The target is the Anaphase-promoting complex subunit 4 WD40 domain-containing protein from Emiliania huxleyi.

Target sequence: MSSLRAFSPDGQQLAEAAPDGRLQLWDTGSSTLRQELARSSHLALRSTCVAWHGKSAAAALVAVGTDGGAVLLWDAARGELAHELRGHTQAVLDVAFDGADTLYSSGADKQVCCWSVSSGSLVHTFKAGKAAVHRLCLAPDGLHAALGGSAIRL

Starting minibinder: GDYESAFDFLDIIEEILDEIEDEPEQSFLFIKKNKNGIIKLSVYIYYDPDKDEVEIEGELEDNGKKKKLKKKGKGKTKKELFKEFIKEFKKLVQ

The predicted pose of the binder on its target:
């Protein structure tokens, strides 16, 4: 099962993708809802995964994968949608940031997409193989991916 | 070398094969960006119960250059055949 929660890098916030497609940002210290972010039309989009990026909440981005194939890149500091990343033709299964400007996404379409965070542009598409990748894991030696619920950990 | 991380990935797969869910099909993908481009390693493992045969297919792509190895083993476990696969594959891509 893909993660629908991600802590900010400083541990002060928790991003949670709600069942209705809203992205909720919680204060971890007080357990209060700080912010709720939503795309104007949610009926076709169910969140499937979430990942937090950035060194502080003031500059942090949150990526949300959807069952429609879009990846929503939210600017948590401004409460705005920075980019809507369209490249997958089926549900997004996982997302993972790599460094300052790179985001990977995997989809049920058996693709792994590489995105520029700053421009929102599709940089490259990798064919995942004969089966879809359900988990992306960034490690110091590269991006690791595995079929199903089994994940490669380093 | 340039492939050390991809070889470590293969060793990790071998180590965990007994611990992960035993599906008929298993697929693993490793991607690393380096200064010369992108290294991609894909591994596919399939057990055919009708033939009692394991099939392993691996492909390393280094900036468009591909090396591929397919092995089959009747009556072998995935781990037994994967150990043979790793030895041959590392030799092939070096």
């Amino acid at each position: 099962m893909s993660s629908l929660r991600a802590f900010s890098p400083d541990g002060q916030q928790l991003a949670e993708a709600a069942p209705d497609g809203r992205l909720q940002l919680w204060d971890t210290g007080s357990s209060t809802l700080r912010q709720e972010l939503a795309r104007s039309s949610h009926l076709a989009l169910r969140s499937t995964c979430v990942a937090w990026h950035g060194k502080s909440a003031a500059a942090a981005l949150v990526a949300v994968g959807t069952d429609g194939g879009a990846v929503l890149l939210w600017d948590a500091a401004r409460g705005e949608l920075a980019h809507e990343l369209r490249g997958h033709t089926q549900a997004v299964l996982d997302v993972a940031f790599d460094g300052a400007d790179t985001l990977y996404s995997s989809g049920a379409d058996k693709q792994v997409c590489c995105w520029s965070v700053s421009s929102g542009s599709l940089v490259h598409t990798f064919k995942a193989g004969k089966a879809a990748v359900h988990r992306l894991c960034l490690a110091p030696d590269g991006l690791h991916a595995a079929l199903g619920g089994s994940a490669i950990r380093l | 070398g340039d492939y050390e991380s991809a070889f470590d990935f293969l060793d990790i797969i071998e180590e965990i094969l007994d611990e992960i869910e035993d599906e008929p099909e298993q697929s693993f993908l490793f991607i690393k960006k380096n200064k010369n481009g992108i290294i991609k390693l894909s591994v596919y493992i399939y057990y055919d119960p009708d033939k009692d045969e394991v099939e392993i297919e691996g492909e390393l792509e280094d900036n468009g250059k591909k090396k591929k190895l397919k092995k089959k083993g009747k009556g072998k476990t995935k781990k037994e055949l994967f150990k043979e696969f790793i030895k041959e594959f590392k030799k092939l891509v070096q």

Every structure and effect described here is a computed prediction, and none rests on a binding measurement.

What happens when the binder's Ile12 goes to Val, Ile31 to Met and Glu57 to Thr? Predicted binding is reduced relative to the starting design, our reference, and no reliable pose emerges. Ile12, in the first helix, has no steady contact, but Ile31 in the first strand rests on the target's Phe126, and Glu57 in the third forms a salt bridge with the target's Lys130. Disturbing either could explain the loss.

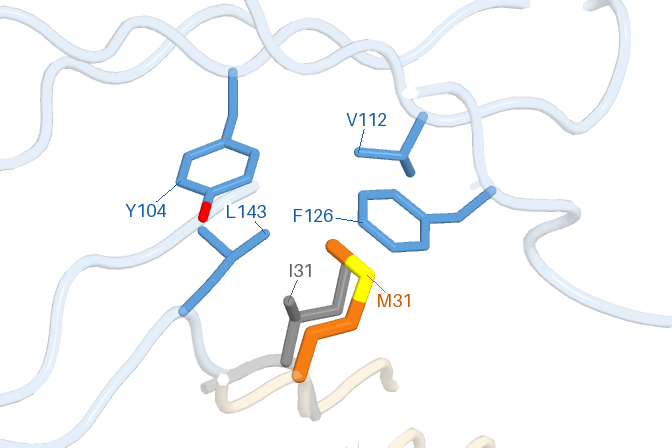
Ile31 to Met near the target's Val112, Phe126 and Leu143, with the old side chain gray, the new one orange and target residues blue. In every panel, a dashed line is a polar contact in that particular model; the discussion ignores those that don't recur across predictions.

How does the first strand take Phe28 to Gln? Predicted binding is essentially unchanged. Phe only grazes the target's Ala146, whereas Gln lies against its Ile152, and the binder's Ile38 picks up the target's His124. The aromatic ring seems dispensable, but the reference stays.

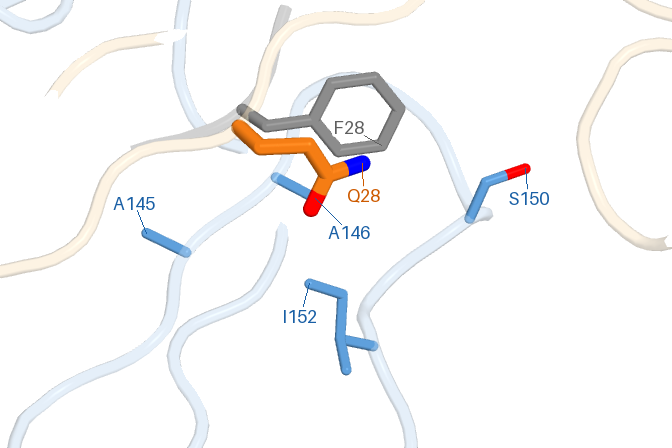
Phe28 to Gln beside the target's Ala146 and Ile152.

What about Leu29 to Ile, Ile31 to Arg and Lys32 to His, all in that strand? The modelled interaction gets weaker, with no dependable placement of the binder. In the reference, Leu29 meets the target's Val112 and Ile31 its Phe126, while Lys32 has no stable partner. Reshaping one hydrophobic contact and putting a charge into another could both be costly.

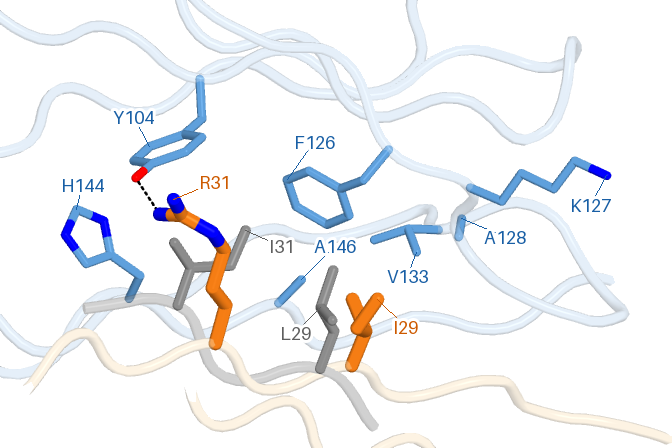
Leu29 to Ile and Ile31 to Arg near the target's Phe126, Ala128 and Val133.

What does Glu57 to His do alone? It is expected to reduce affinity, and the pose becomes uncertain. The original carboxylate pairs with the target's Lys130. Histidine, mostly neutral, cannot supply that negative charge, which probably accounts for the decline.

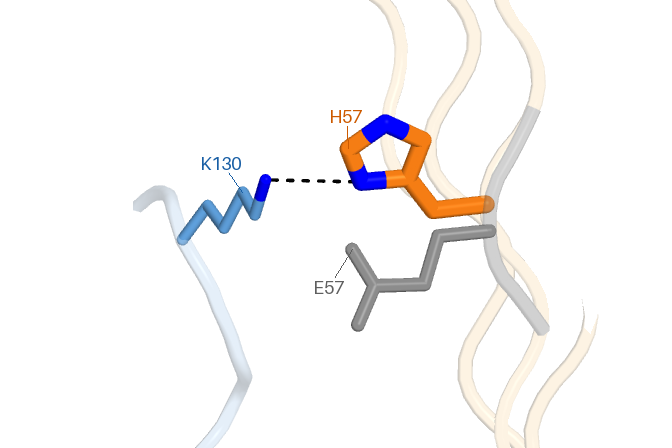
Glu57 to His opposite the target's Lys130.

How do Ile20 to Leu, Ser27 to Asn and Phe28 to Trp fare together? Predicted binding is greatly improved, and this design becomes the reference. All three original residues only brush the target. Now Leu20, in the first helix, rests on the target's Ser150, and Trp28 covers its Ala146, Ser150 and Leu154. Asn27 hydrogen bonds to the target backbone at Ala128 and Ala131, and its own backbone pairs with Leu147.

Elsewhere, the binder's Glu23 gains a hydrogen bond to the target's Ser150, Leu29 reaches Ala145 and Ile38 meets His124. The interface looks more closely knit, though this design cannot apportion credit among the mutations.

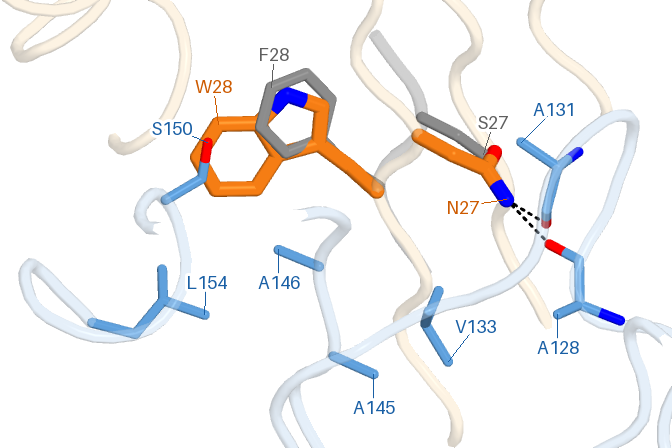
Ser27 to Asn and Phe28 to Trp with the target's Ala128, Ala131, Ala146, Ser150 and Leu154.

What follows from Glu23 to Asp, in the loop before the first strand? The predicted effect is negative. Asp keeps the charge but is a carbon shorter, and it leans on the target's Ala151 instead of hydrogen bonding to Ser150, so reach appears to matter. The binder's Leu29 gains the target's Val133, while Phe30 loses Asp141.

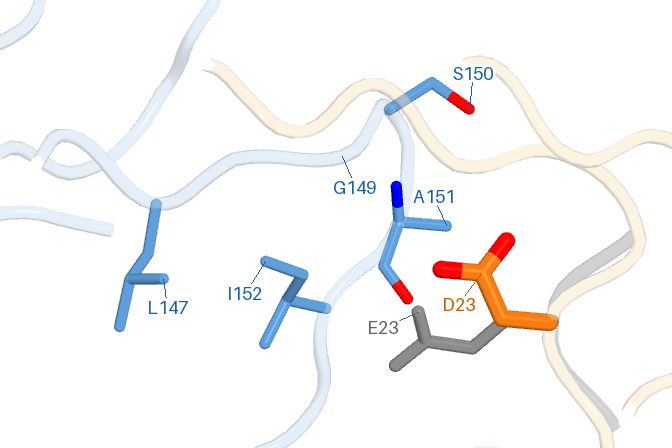
Glu23 to Asp near the target's Ser150 and Ala151.

What if Gln26 goes to His, Leu29 to Asn and Tyr44 to Met? The modelled interaction gets much weaker, leaving no trustworthy pose. Gln26 only skims the target's Leu147, but Leu29 sits among its Val112, Ala128 and Ala145, and Tyr44, in the second strand, lies against its Lys130. A polar amide in a hydrophobic patch is a plausible culprit, as is the missing ring.

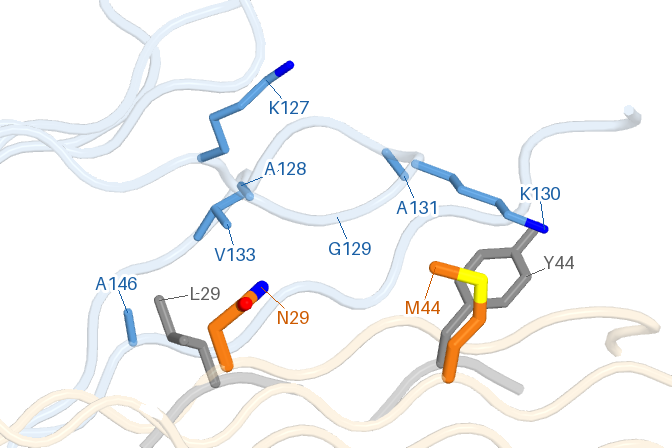
Leu29 to Asn and Tyr44 to Met near the target's Ala128, Lys130 and Val133.

Where do Asn27 to Val, Trp28 to Tyr and Ile38 to Val lead? They are expected to reduce affinity sharply, and the binder has no clear placement. Val27 cannot make the side-chain hydrogen bonds of Asn. The other mutations shrink groups that cover the target's Ala146, Ser150 and Leu154 (Trp28) and its His124 and Phe126 (Ile38). Any of these may contribute.

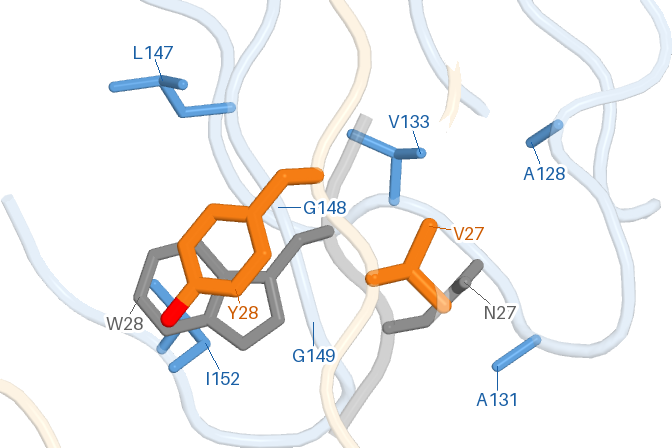
Asn27 to Val and Trp28 to Tyr near the target's Ala128, Ala131 and Leu147.

What is the effect of Asn27 to Glu? Predicted binding is greatly reduced, and no convincing pose remains. The Asn amide can donate hydrogen bonds, which suits the target backbone at Ala128 and Ala131. Glu is longer, charged and normally only an acceptor, so it likely fits this loop poorly.

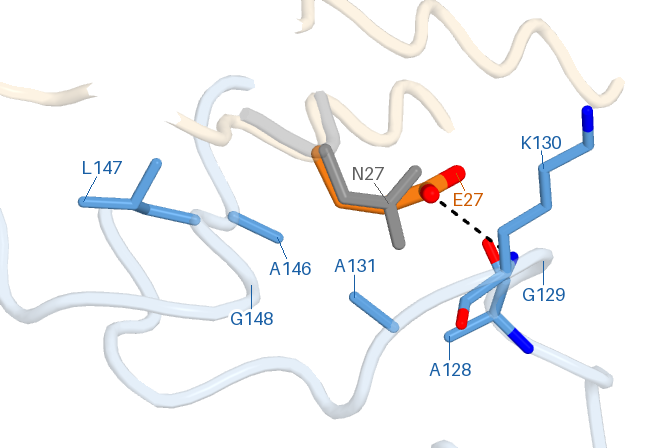
Asn27 to Glu beside the target's Ala128, Ala131 and Leu147.

How does the second strand respond to Lys40 to Met? The modelled interaction gets weaker. Met still lies against the target's Phe126 but lacks the amine that hydrogen bonds to the backbone of Lys127, suggesting that hydrophobic contact is only part of the job. Farther off, the binder's Asn27 switches backbone partner from Leu147 to Gly148, and Glu23 loses its bond to the target's Ser150.

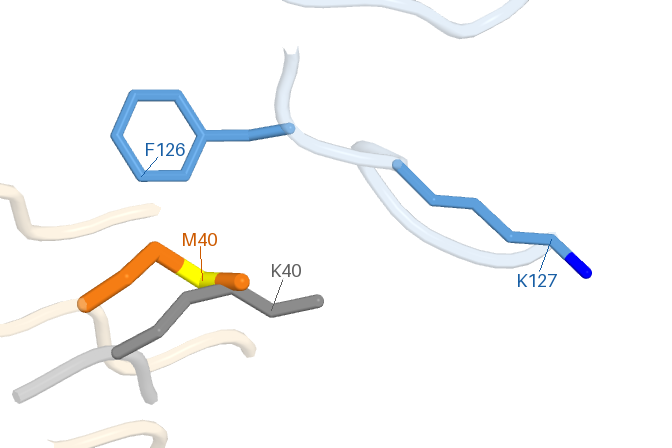
Lys40 to Met with the target's Phe126 and Lys127.

What comes of Lys32 to Arg in the first strand? The predicted effect is positive, and the mutation joins the reference. Both side chains make only glancing contact with the target's Asp141. The neighboring binder residue Lys33 now rests on the target's Cys114, but the contacts offer no clear explanation for the gain.

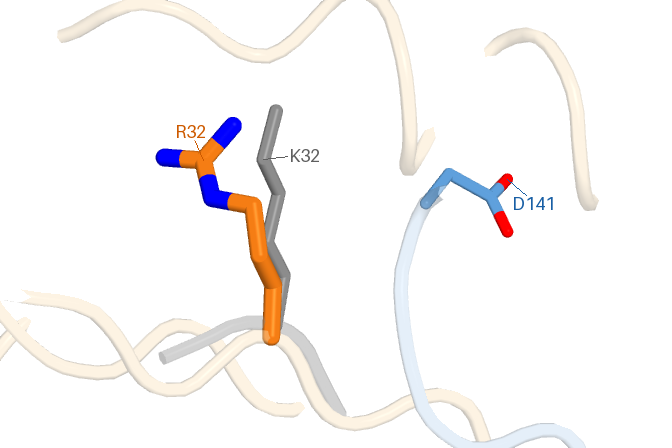
Lys32 to Arg near the target's Asp141.

What does Glu57 to Met bring? It is expected to reduce affinity substantially. Met still touches the target's Lys130, but the salt bridge is gone, and the binder's Glu25, Leu29 and Lys40 lose packing against the target's Leu147, Ala145 and Phe126, respectively. Together with the His result, this points to a need for negative charge.

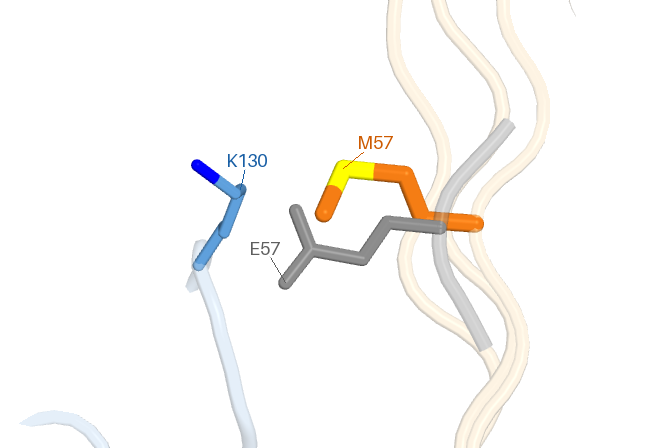
Glu57 to Met facing the target's Lys130.

And Lys40 to Arg? The modelled interaction gets much stronger, making this the new reference. Arg keeps both the contact with the target's Phe126 and the hydrogen bond to the Lys127 backbone, and it also packs against Lys127. Its broad guanidinium group probably adds contact surface while preserving the donor that Met lacks.

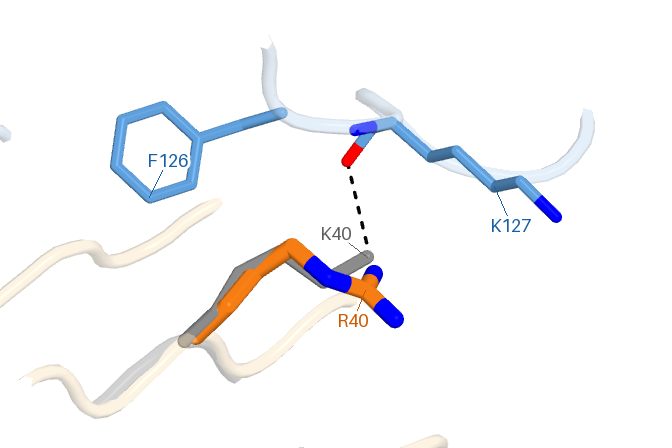
Lys40 to Arg alongside the target's Phe126 and Lys127.

How does Asn27 to Leu turn out? The predicted effect is strongly negative, with no reliable pose. Leu resembles Asn in size and shape, but its side chain cannot hydrogen bond to the target backbone at Ala128 and Ala131. As with Glu, the absence of a donor is the likely problem.

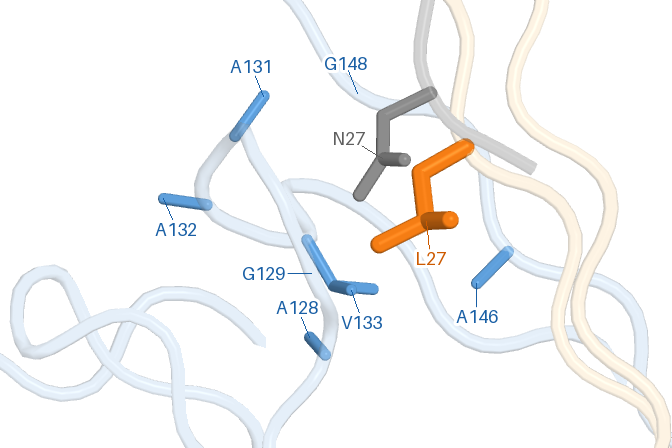
Asn27 to Leu near the target's Ala128 and Ala131.

What about Leu29 to Ile by itself? Predicted binding is greatly reduced, and the pose shifts. Leu nestles among the target's Val112, Ala128, Val133 and Ala145 and pairs with the Ala145 backbone, whereas Ile packs and pairs with Ala146. The binder also loses the Glu19 salt bridge to the target's Arg153 and the Glu23 bond to Ser150. Branching closer to the backbone may spoil the fit, displacing the strand.

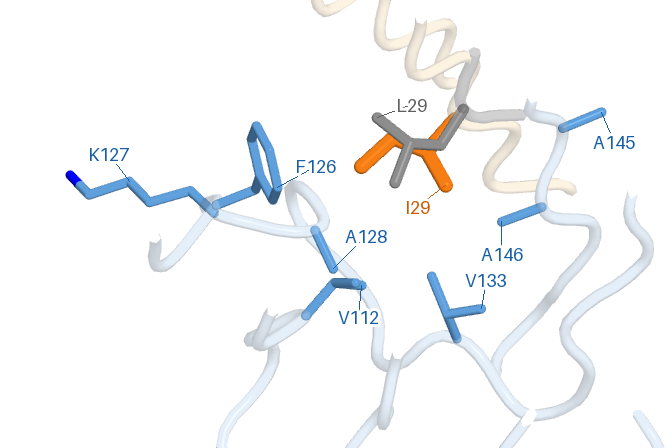
Leu29 to Ile among the target's Val112, Ala128, Val133, Ala145 and Ala146.

What happens with Phe9 to Leu in the first helix? The modelled interaction gets considerably weaker. Phe rests on the target's His144, which the smaller Leu hardly reaches. Despite new contacts with the target's Asp141 and Gly142, the binder's Trp28 loses Ser150 and Arg40 loses its hydrogen bond to Lys127. The ring may help seat the whole binder.

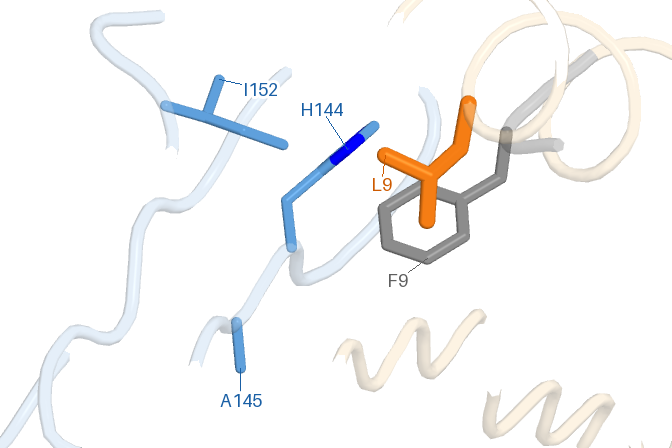
Phe9 to Leu next to the target's His144.

What does Trp28 to Ser change? Predicted binding is about the same, so the reference keeps Trp. The large ring covers the target's Ala146 and Ser150, while Ser only skims Ala145, Ala146 and Ala151. New packing by the binder's Ile16, Phe30 and Ile31 may compensate. As the earlier Gln suggests, this position seems tolerant.

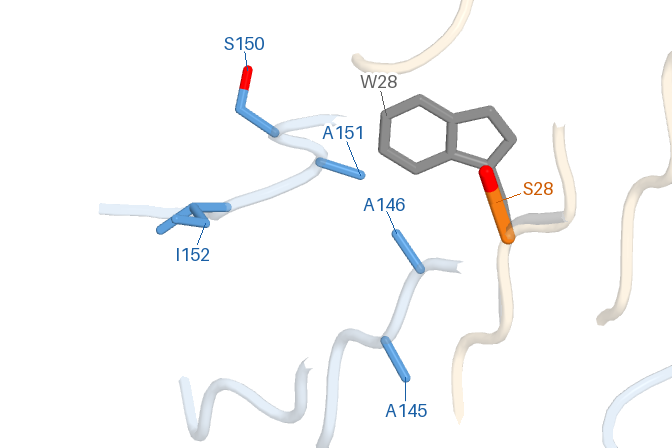
Trp28 to Ser near the target's Ala146, Ser150 and Ala151.

How does Leu29 to Asn do alone? It is expected to reduce affinity greatly, and no credible pose is found. An amide replaces the hydrocarbon that sits among the target's Val112, Ala128, Val133 and Ala145. Taken with the Ile result, this suggests the patch needs both the hydrophobicity and the shape of Leu.

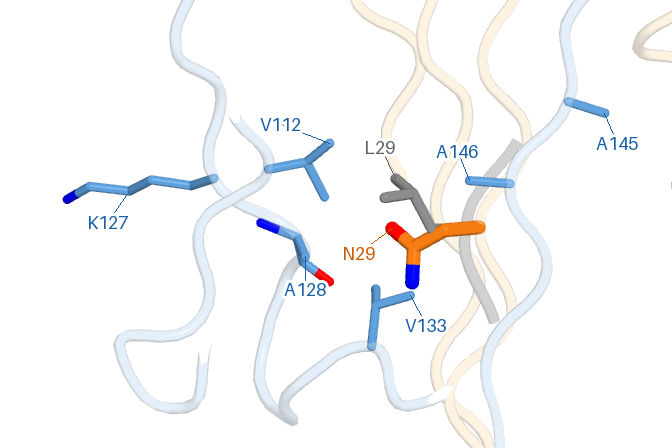
Leu29 to Asn surrounded by the target's Val112, Ala128, Val133 and Ala145.

The best design overall carries Ile20 to Leu, Ser27 to Asn, Phe28 to Trp, Lys32 to Arg and Lys40 to Arg. Its predicted binding is greatly improved over the start, and its interface is modelled with confidence.

Final sequence: GDYESAFDFLDIIEEILDELEDEPEQNWLFIRKNKNGIIRLSVYIYYDPDKDEVEIEGELEDNGKKKKLKKKGKGKTKKELFKEFIKEFKKLVQ

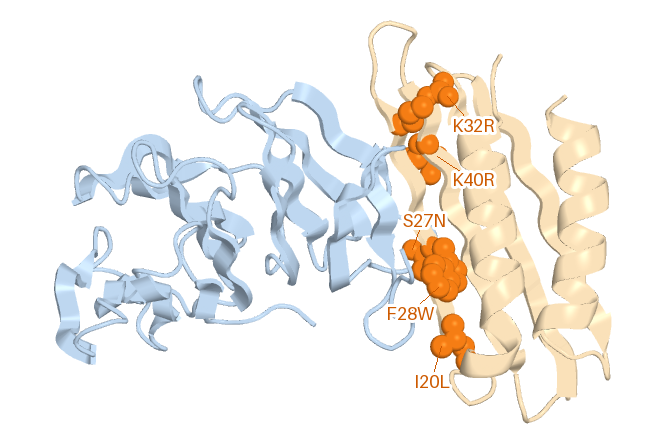
The final complex, with the target pale blue, the binder pale orange and side chains that differ from the start as orange spheres.

For this target, the predictions favor a binder strand that pairs through residues 27, 29 and 31 with the target backbone at Leu147, Ala145 and Leu143. Along that strand, they favor a compact hydrogen-bond donor, Asn, at 27 and Leu in the hydrophobic patch at 29. Ile31 and Ile38 cover the target's Phe126, though neither is tested alone. Position 28 accepts large or small side chains, and Arg is preferred at 32 for unclear reasons.

Around the strand, the predictions favor an aromatic ring at binder position 9 against the target's His144, Glu at 23 to reach Ser150, Arg at 40 to engage Phe126 and Lys127, and a negative charge at 57 opposite Lys130. They argue against Glu or Leu at 27, Ile or Asn at 29, shorter side chains at 9 and 23, and trading the polar contacts at 40 and 57 for hydrophobic packing alone.